The target is a ribonuclease from the Patescibacteria group.

Target sequence: MKSREKYIVGVDEVGRGPLAGPVTVGVVVCDEKIYKKLFRNKKLPPVGKDSKKLKEKDREKFAKVLELLKKEGKISFSINHVANTIIDTKGISFAIGKAMRDGFKKLKLKPKTCEVLLDGGLKAPIEYKQKTIIRGDEKERIIAWASILAKVSRDKLMVKMAKKYPKYSLEVHKGYGTAKHRLAIQKYGISRVHRLSFCKSIDFNSIIV

Starting minibinder: MTEKERLRRRREQAQRTVSEVVAIYYQLMAEHERNPGDLALQQAVYAVAAIHGVLFEELERLRAEEAR

A model of the two together, with the target as the first chain:
């Protein structure tokens, strides 16, 4: 028997770039046997470049299938949000790390039994066997699933926030710095859910001398 | 509740899950027919088909166990 880890873990973040709202990390876990069936099956097409470009309704349908797969005990996952206040206090990289550590804790992951596959520039705690994969959500299906779950959860949270802060159209742009969002900030200022550290140039530009 | 009743309940849940996954598969397939060039949607359809296979294998195992 190979000395490989018993569990494979996929990790991705959503919401690194927005001007408002939390950053979110998805963590997906399955045992090695399930991993081979779902992610290394030769009959499945490769993960595509546009896995994150699912329409919102289709992404939600796929996330429901993943919830059903979890209910049947075939995968576990966690979705972890870290608020804009922590981003402003400790920075975006710390906030992503905290969201990931919280997820690992919730899932009770153990370094000796896990191999962690991470998107882009993400790093797990050093004690974990890990591989960071550039464009991992296009190359590893388990990373793509983590991304989808995080995206669905964050988008729902942003829609809920939009009801409390209706002036900014958060339900449309999900907090990202679109022209519409930046104009609303110039007109109305920032709100309590905006990332102060991300918005300073916009606030400066909106000041009338 | 007897062991036979527990097994029946588990098999019934697995059947409901498979039925829900199949329904979602065909919803995504219908959208795919309207958008044949959408590669992300195509990959989602294939992924759901693979998930169905795993869940159906479990259902078949529970059916065999229940039949004993």
């Amino acid at each position: 028997m190979k000395s490989r880890e018993k569990y494979i873990v996929g990790v991705d973040e959503v919401g690194r770039g927005p001007l408002a709202g939390p950053v979110t990390v998805g963590v997906v876990v399955c045992d090695e046997k399930i991993y081979k069936k779902l992610f290394r099956n030769k009959k499945l097409p490769p993960v595509g470049k546009d896995s994150k470009k699912l329409k919102e309704k289709d992404r939600e349908k796929f996330a429901k299938v993943l919830e059903l797969l979890k209910k049947e005990g075939k995968i576990s996952f966690s979705i972890n949000h870290v608020a804009n206040t922590i981003i402003d206090t400790k920075g975006i990289s710390f906030a992503i790390g905290k969201a990931m550590r919280d997820g690992f804790k919730k899932l009770k992951l153990k370094p000796k039994t896990c191999e962690v596959l991470l998107d882009g520039g993400l790093k797990a705690p050093i004690e974990y066997k890990q591989k960071t994969i550039i464009r991992g959500d296009e190359k590893e299906r388990i990373i793509a699933w983590a991304s989808i779950l995080a995206k669905v959860s964050r988008d729902k949270l942003m829609v809920k926030m939009a009801k409390k802060y209706p002036k900014y159209s958060l339900e449309v742009h999900k907090g990202y710095g679109t022209a519409k969002h930046r104009l609303a900030i110039q007109k109305y200022g920032i709100s309590r859910v905006h990332r102060l550290s991300f918005c300073k140039s916009i606030d400066f530009n909106s000041i009338i001398v | 509740m007897t062991e036979k009743e527990r097994l029946r309940r588990r098999r019934e849940q697995a059947q409901r899950t498979v039925s829900e996954v199949v329904a979602i598969y065909y919803q995504l397939m219908a959208e795919h027919e309207r958008n044949p060039g959408d590669l992300a949607l195509q990959q989602a359809v294939y992924a759901v088909a693979a998930i169905h296979g795993v869940l159906f294998e479990e259902l078949e195992r529970l059916r065999a166990e229940e039949a004993r």

Every structure and outcome here is a computer prediction, and nothing has been measured.

What happens when the binder takes A47M+E57V, both in its second helix? Computed binding goes down. The mutations lengthen one hydrophobic side chain and remove a negative charge elsewhere. Neither the starting design nor this variant can be placed reliably on the target, so no contacts explain the loss, and the starting sequence remains the working design.

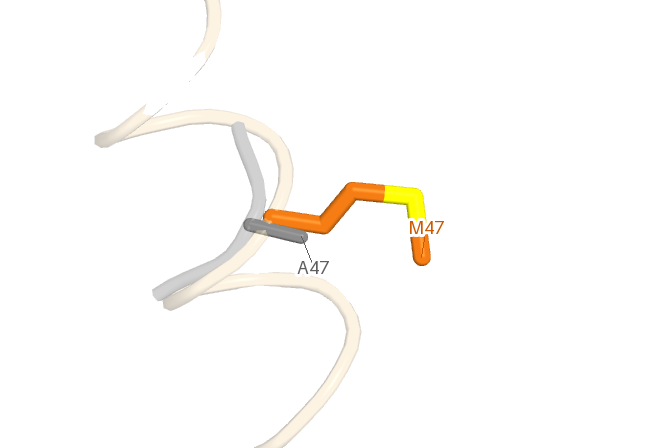
A47M, with the old binder overlaid on the new pose, the old side chain in gray and the new one in orange; target residues, blue in these close-ups, are too distant to appear. Dashes in these pictures mark polar contacts in a single prediction; a bond that most other predictions lack is treated as absent in the text.

How does Y46N fare on the same helix? It is predicted to impair binding. An aromatic ring gives way to a small polar amide that is generally less comfortable in a helix. That could matter, but with the binding position still unresolved it is only a guess.

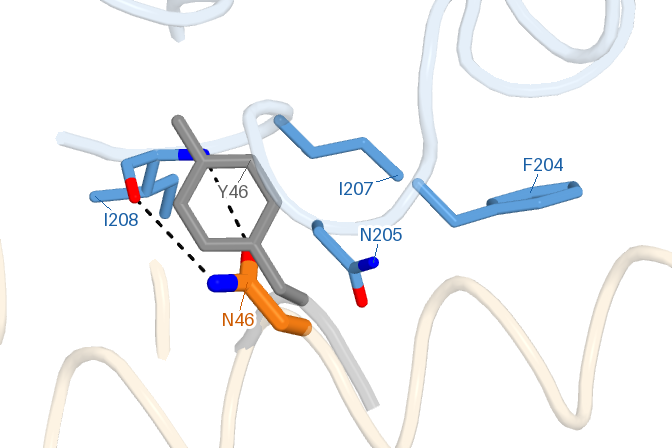
Y46N, with the old binder overlaid on the new pose, beside target residues F204, N205, I207 and I208.

What about H52Y, a little further along? This trial brings a predicted gain, and the binder now settles into a defined pose. Yet its new tyrosine makes no consistent contact with the target. The larger ring may act indirectly, perhaps by steadying the binder's helices, though the contacts cannot confirm it. H52Y joins the working design.

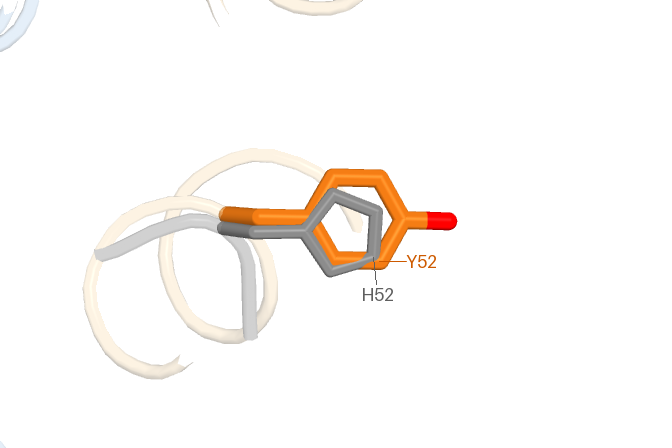
H52Y, with no target residue near enough to show.

What does L28H+A50S do, with a mutation in each helix? Predicted binding is about the same. Before, the binder's L28 lies against the target's D58 and K61, and its A50 against the target's L44. Neither of the more polar replacements keeps a lasting contact, and the binder adopts a different pose. The similar outcome therefore describes another arrangement and says little about whether the original contacts are dispensable. The pair is set aside.

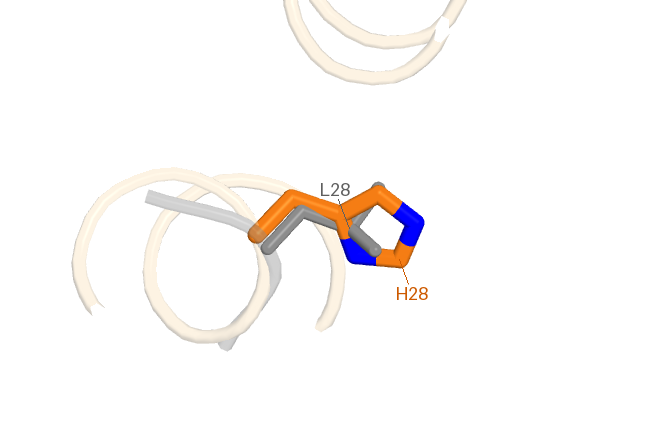
L28H, with the old binder overlaid on the new pose and no target residue in range.

How does the second helix respond to V48A+L55Y? The variant is a poorer predicted binder, and its placement becomes uncertain. In the working design, V48 nestles against the target's F62 and V65, while L55 meets the target's L69 and E72. Alanine would leave some of that hydrophobic surface uncovered, and tyrosine may fit badly where leucine sat. Either could be responsible.

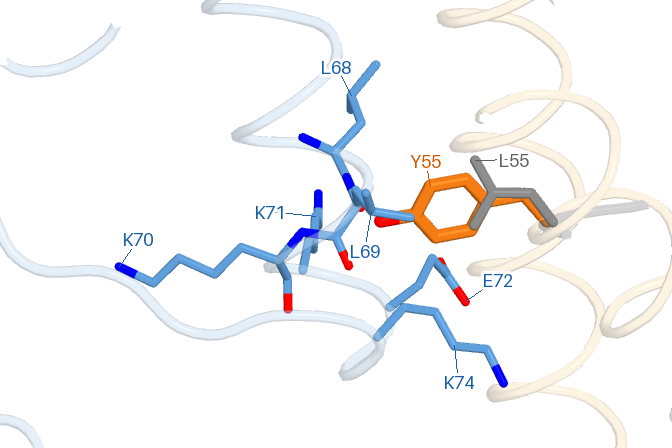
L55Y, overlaid on the earlier pose, among target residues including L69, E72 and K74.

What comes of N35Q+E57A? Computed binding drops sharply, and no dependable pose remains. The binder's N35, in the loop between its helices, only grazes the target's K55, whereas its E57 forms a salt bridge with the target's K37. Alanine cannot pair with a lysine, which makes the missing charge a natural suspect, but the loop changes at the same time.

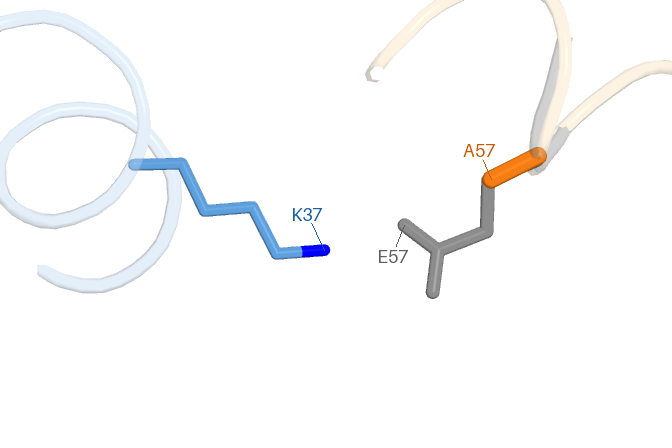
E57A, overlaid on the earlier pose, with the target's K37.

And R10S, early in the first helix? The result is a large predicted loss. The binder's R10 reaches the target's E72 to form a salt bridge, and serine has neither the length nor the charge to do so. The variant no longer has a well-defined position. Since this mutation stands alone, it shows that the arginine matters to the prediction, most plausibly through that charge pairing.

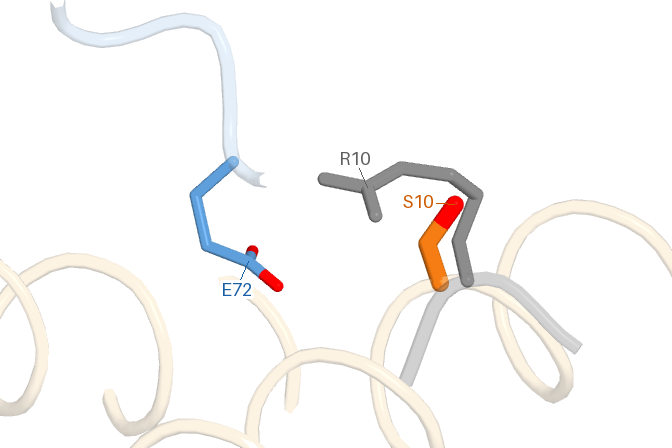
R10S and the target's E72.

Where does N35Q+E57M lead? Predicted binding is much weaker, again without a trustworthy pose. Methionine offers a long, flexible side chain at binder position 57, but no charge to match the target's K37. Both this result and the alanine one fit a need for that salt bridge. Both also include N35Q, however, so a disturbed loop explains them equally well.

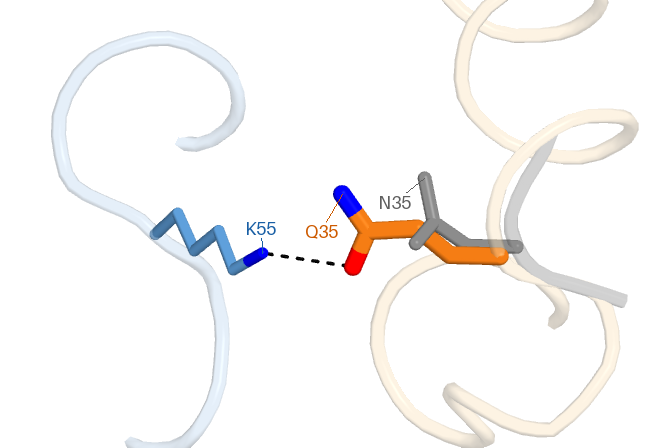
N35Q and the target's K55.

What is the effect of Y46F, which removes just a hydroxyl? Computed binding holds roughly level. The phenylalanine rests on the target's P45 as the tyrosine does, while elsewhere the binder's A40 loses touch with the target's D50. Aromatic rings sit well against proline, and the hydroxyl appears to add little here. The working design keeps Y46.

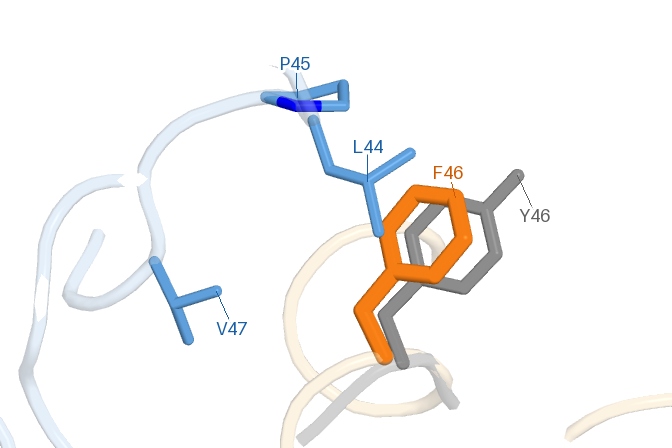
Y46F with target residues L44, P45 and V47.

How does Q13H+N35S turn out? It is predicted to impair binding, and the pose becomes unclear. The binder's Q13 lies along the target's K71, a contact that a shorter, stiffer histidine may struggle to reproduce. Serine replaces the loop asparagine that brushes the target's K55. Every variant at position 35 so far has lost ground, but always in company with another mutation, so the cause stays open.

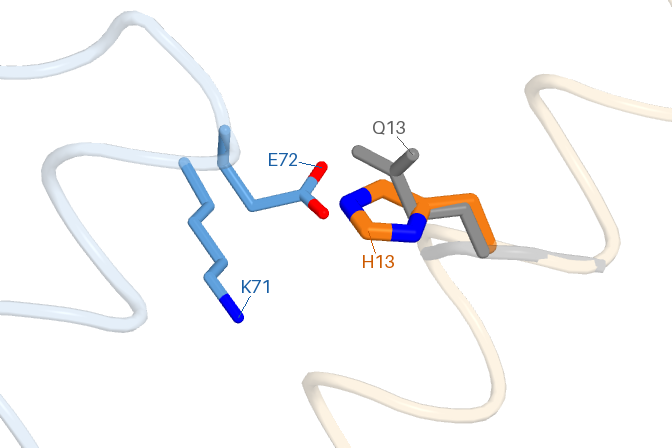
Q13H with the target's K71 and E72.

What if the binder carries H32L+R63F, making a position on each helix more hydrophobic? Computed binding goes down. Neither position engages the target consistently, before or after. Elsewhere, though, the binder's Q43 loses its hydrogen bond to the backbone of the target's P46. The mutations may shift the binder subtly, paying a price at the interface without adding any contact of their own.

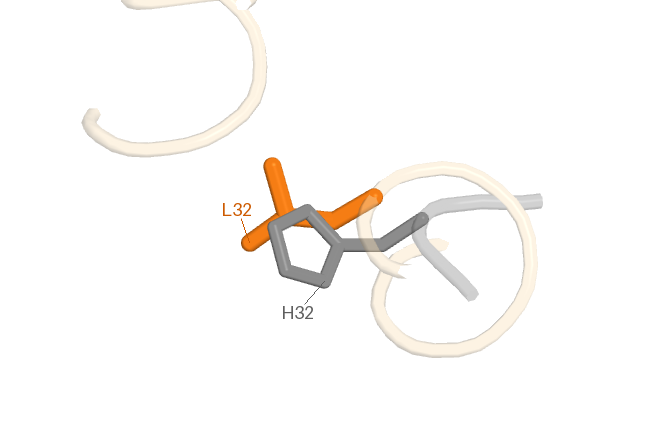
H32L, with no target residue close by.

How does the design take A47Y, in the middle of the second helix? Predicted binding falls steeply. The binder's small A47 fits against the target's F62, and with tyrosine there the complex can no longer be modelled with confidence. The likely reading is that this spot has too little room for a bulky ring.

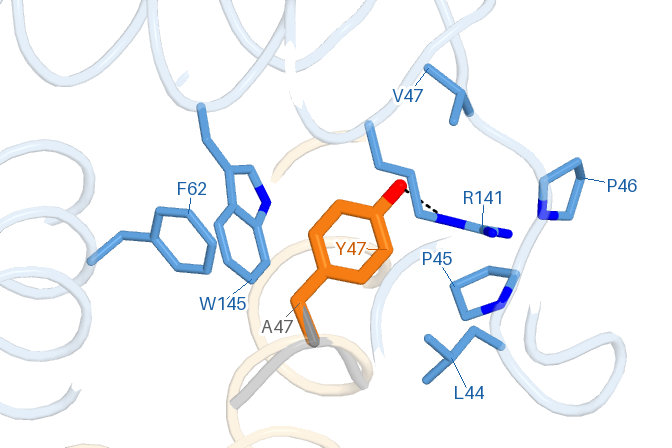
A47Y among target residues including P45, F62, R141 and W145.

What do the larger side chains of A14L+V21I do on the first helix? There is no real change in predicted binding. The binder's L14 makes fuller contact with the target's E72 than alanine does, and its I21 covers the target's V65 and L68 just as valine does.

Other contacts reshuffle. The binder's L55 moves from the target's E72 to K74, its V54 leaves K74, and its I51 leaves the target's W145. Its R10 also comes near the like-charged K74. The gains and losses seem to cancel, and the pair is not kept.

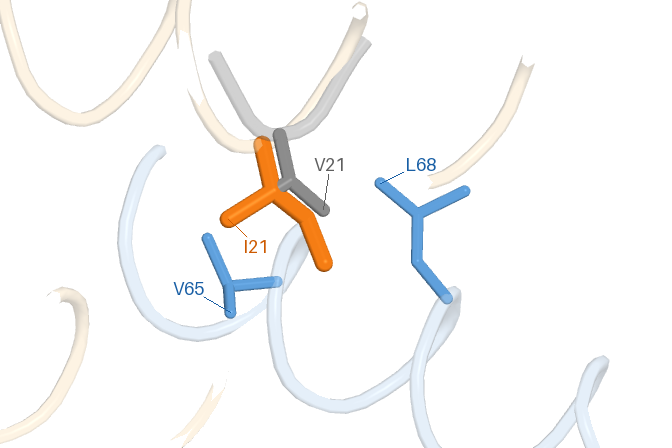
V21I with the target's V65 and L68.

What happens with Y26D+A47D, which puts an aspartate on each helix? Computed binding goes up by a wide margin. Binder position 26 has no persistent target contact as either residue. The binder's D47, however, keeps the contact with the target's F62, adds a salt bridge to R141, and both leans on and hydrogen-bonds to W145. Aspartate seems compact enough for a site that disfavors tyrosine, while supplying a polar partner that neither alanine nor the earlier methionine can offer.

The neighborhood adjusts too. The binder's L41, Q43 and A44 gain contacts with the target's L54, R141 and F62, respectively. In exchange, the binder's A40 leaves the target's D50, Y46 leaves P45, and Q43 gives up its hydrogen bond to the backbone of P46. D47 is the more obvious source of the gain, but no trial separates it from Y26D. Both enter the working design.

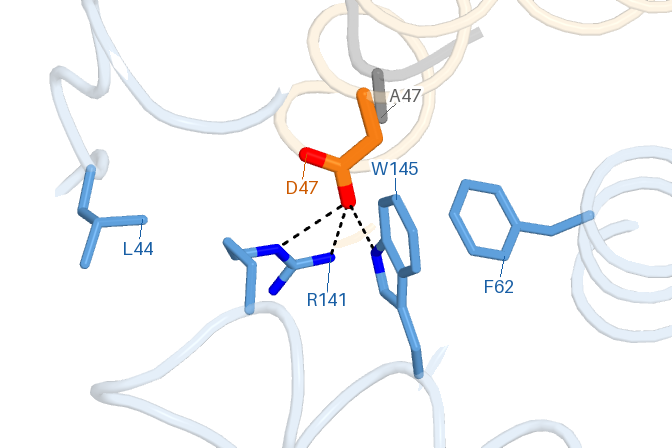
A47D with target residues L44, F62, R141 and W145.

What does Q42H do near the start of the second helix? Predicted binding is essentially unchanged. Glutamine and histidine both just skim the target's P45, so this peripheral position appears indifferent to the swap. Q42 stays.

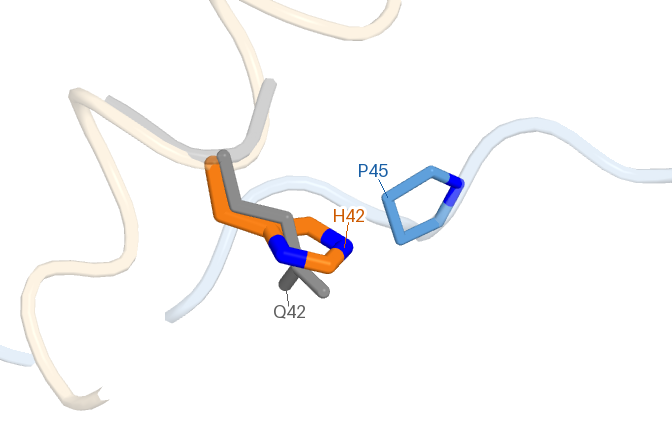
Q42H and the target's P45.

The best design overall carries Y26D+A47D+H52Y. It is a far better predicted binder than the start, with a confidently modelled interface.

Final sequence: MTEKERLRRRREQAQRTVSEVVAIYDQLMAEHERNPGDLALQQAVYDVAAIYGVLFEELERLRAEEAR

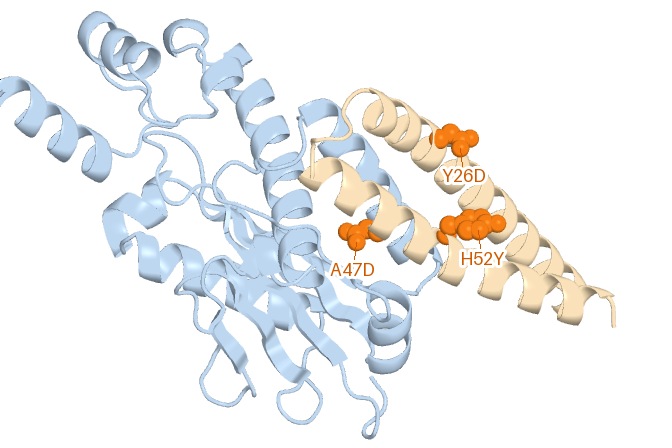
The final complex, with the target in pale blue, the binder in pale orange and the side chains that differ from the start as orange spheres.

For this target, the predictions favor a hydrophobic center with well-placed charges around it. On the binder's second helix, A44, V48, I51 and L55 cover the target's L54, F62, V65, L69 and W145, while A50 and V54 meet its L38. On the first helix, T17, V21, I24 and L28 follow the target's surface from L68 back to D58. Small to medium, mostly aliphatic side chains suit these positions, although their roles are read largely from the modelled complex and not from single mutations.

Among the polar contacts, the clearest case is arginine at binder position 10, facing the target's E72, which also forms hydrogen bonds with the binder's Q13 and T17. The predictions also point to a compact acid at position 47, beside the target's R141 and W145, and to glutamates at 57 and 58, opposite the target's K37 and K74. The evidence for 47 and 57 comes from paired mutations, and 58 is untested. Tyrosine is favored at binder position 52 despite having no direct contact, and the aspartate at 26 may help or may just be a passenger.

The predictions argue against a bulky ring at binder position 47 and against giving up R10. More tentatively, they discourage neutralizing E57, altering the loop's N35, resizing V48 and L55 together, or adding hydrophobic residues at 32 and 63, where the target offers them nothing to touch.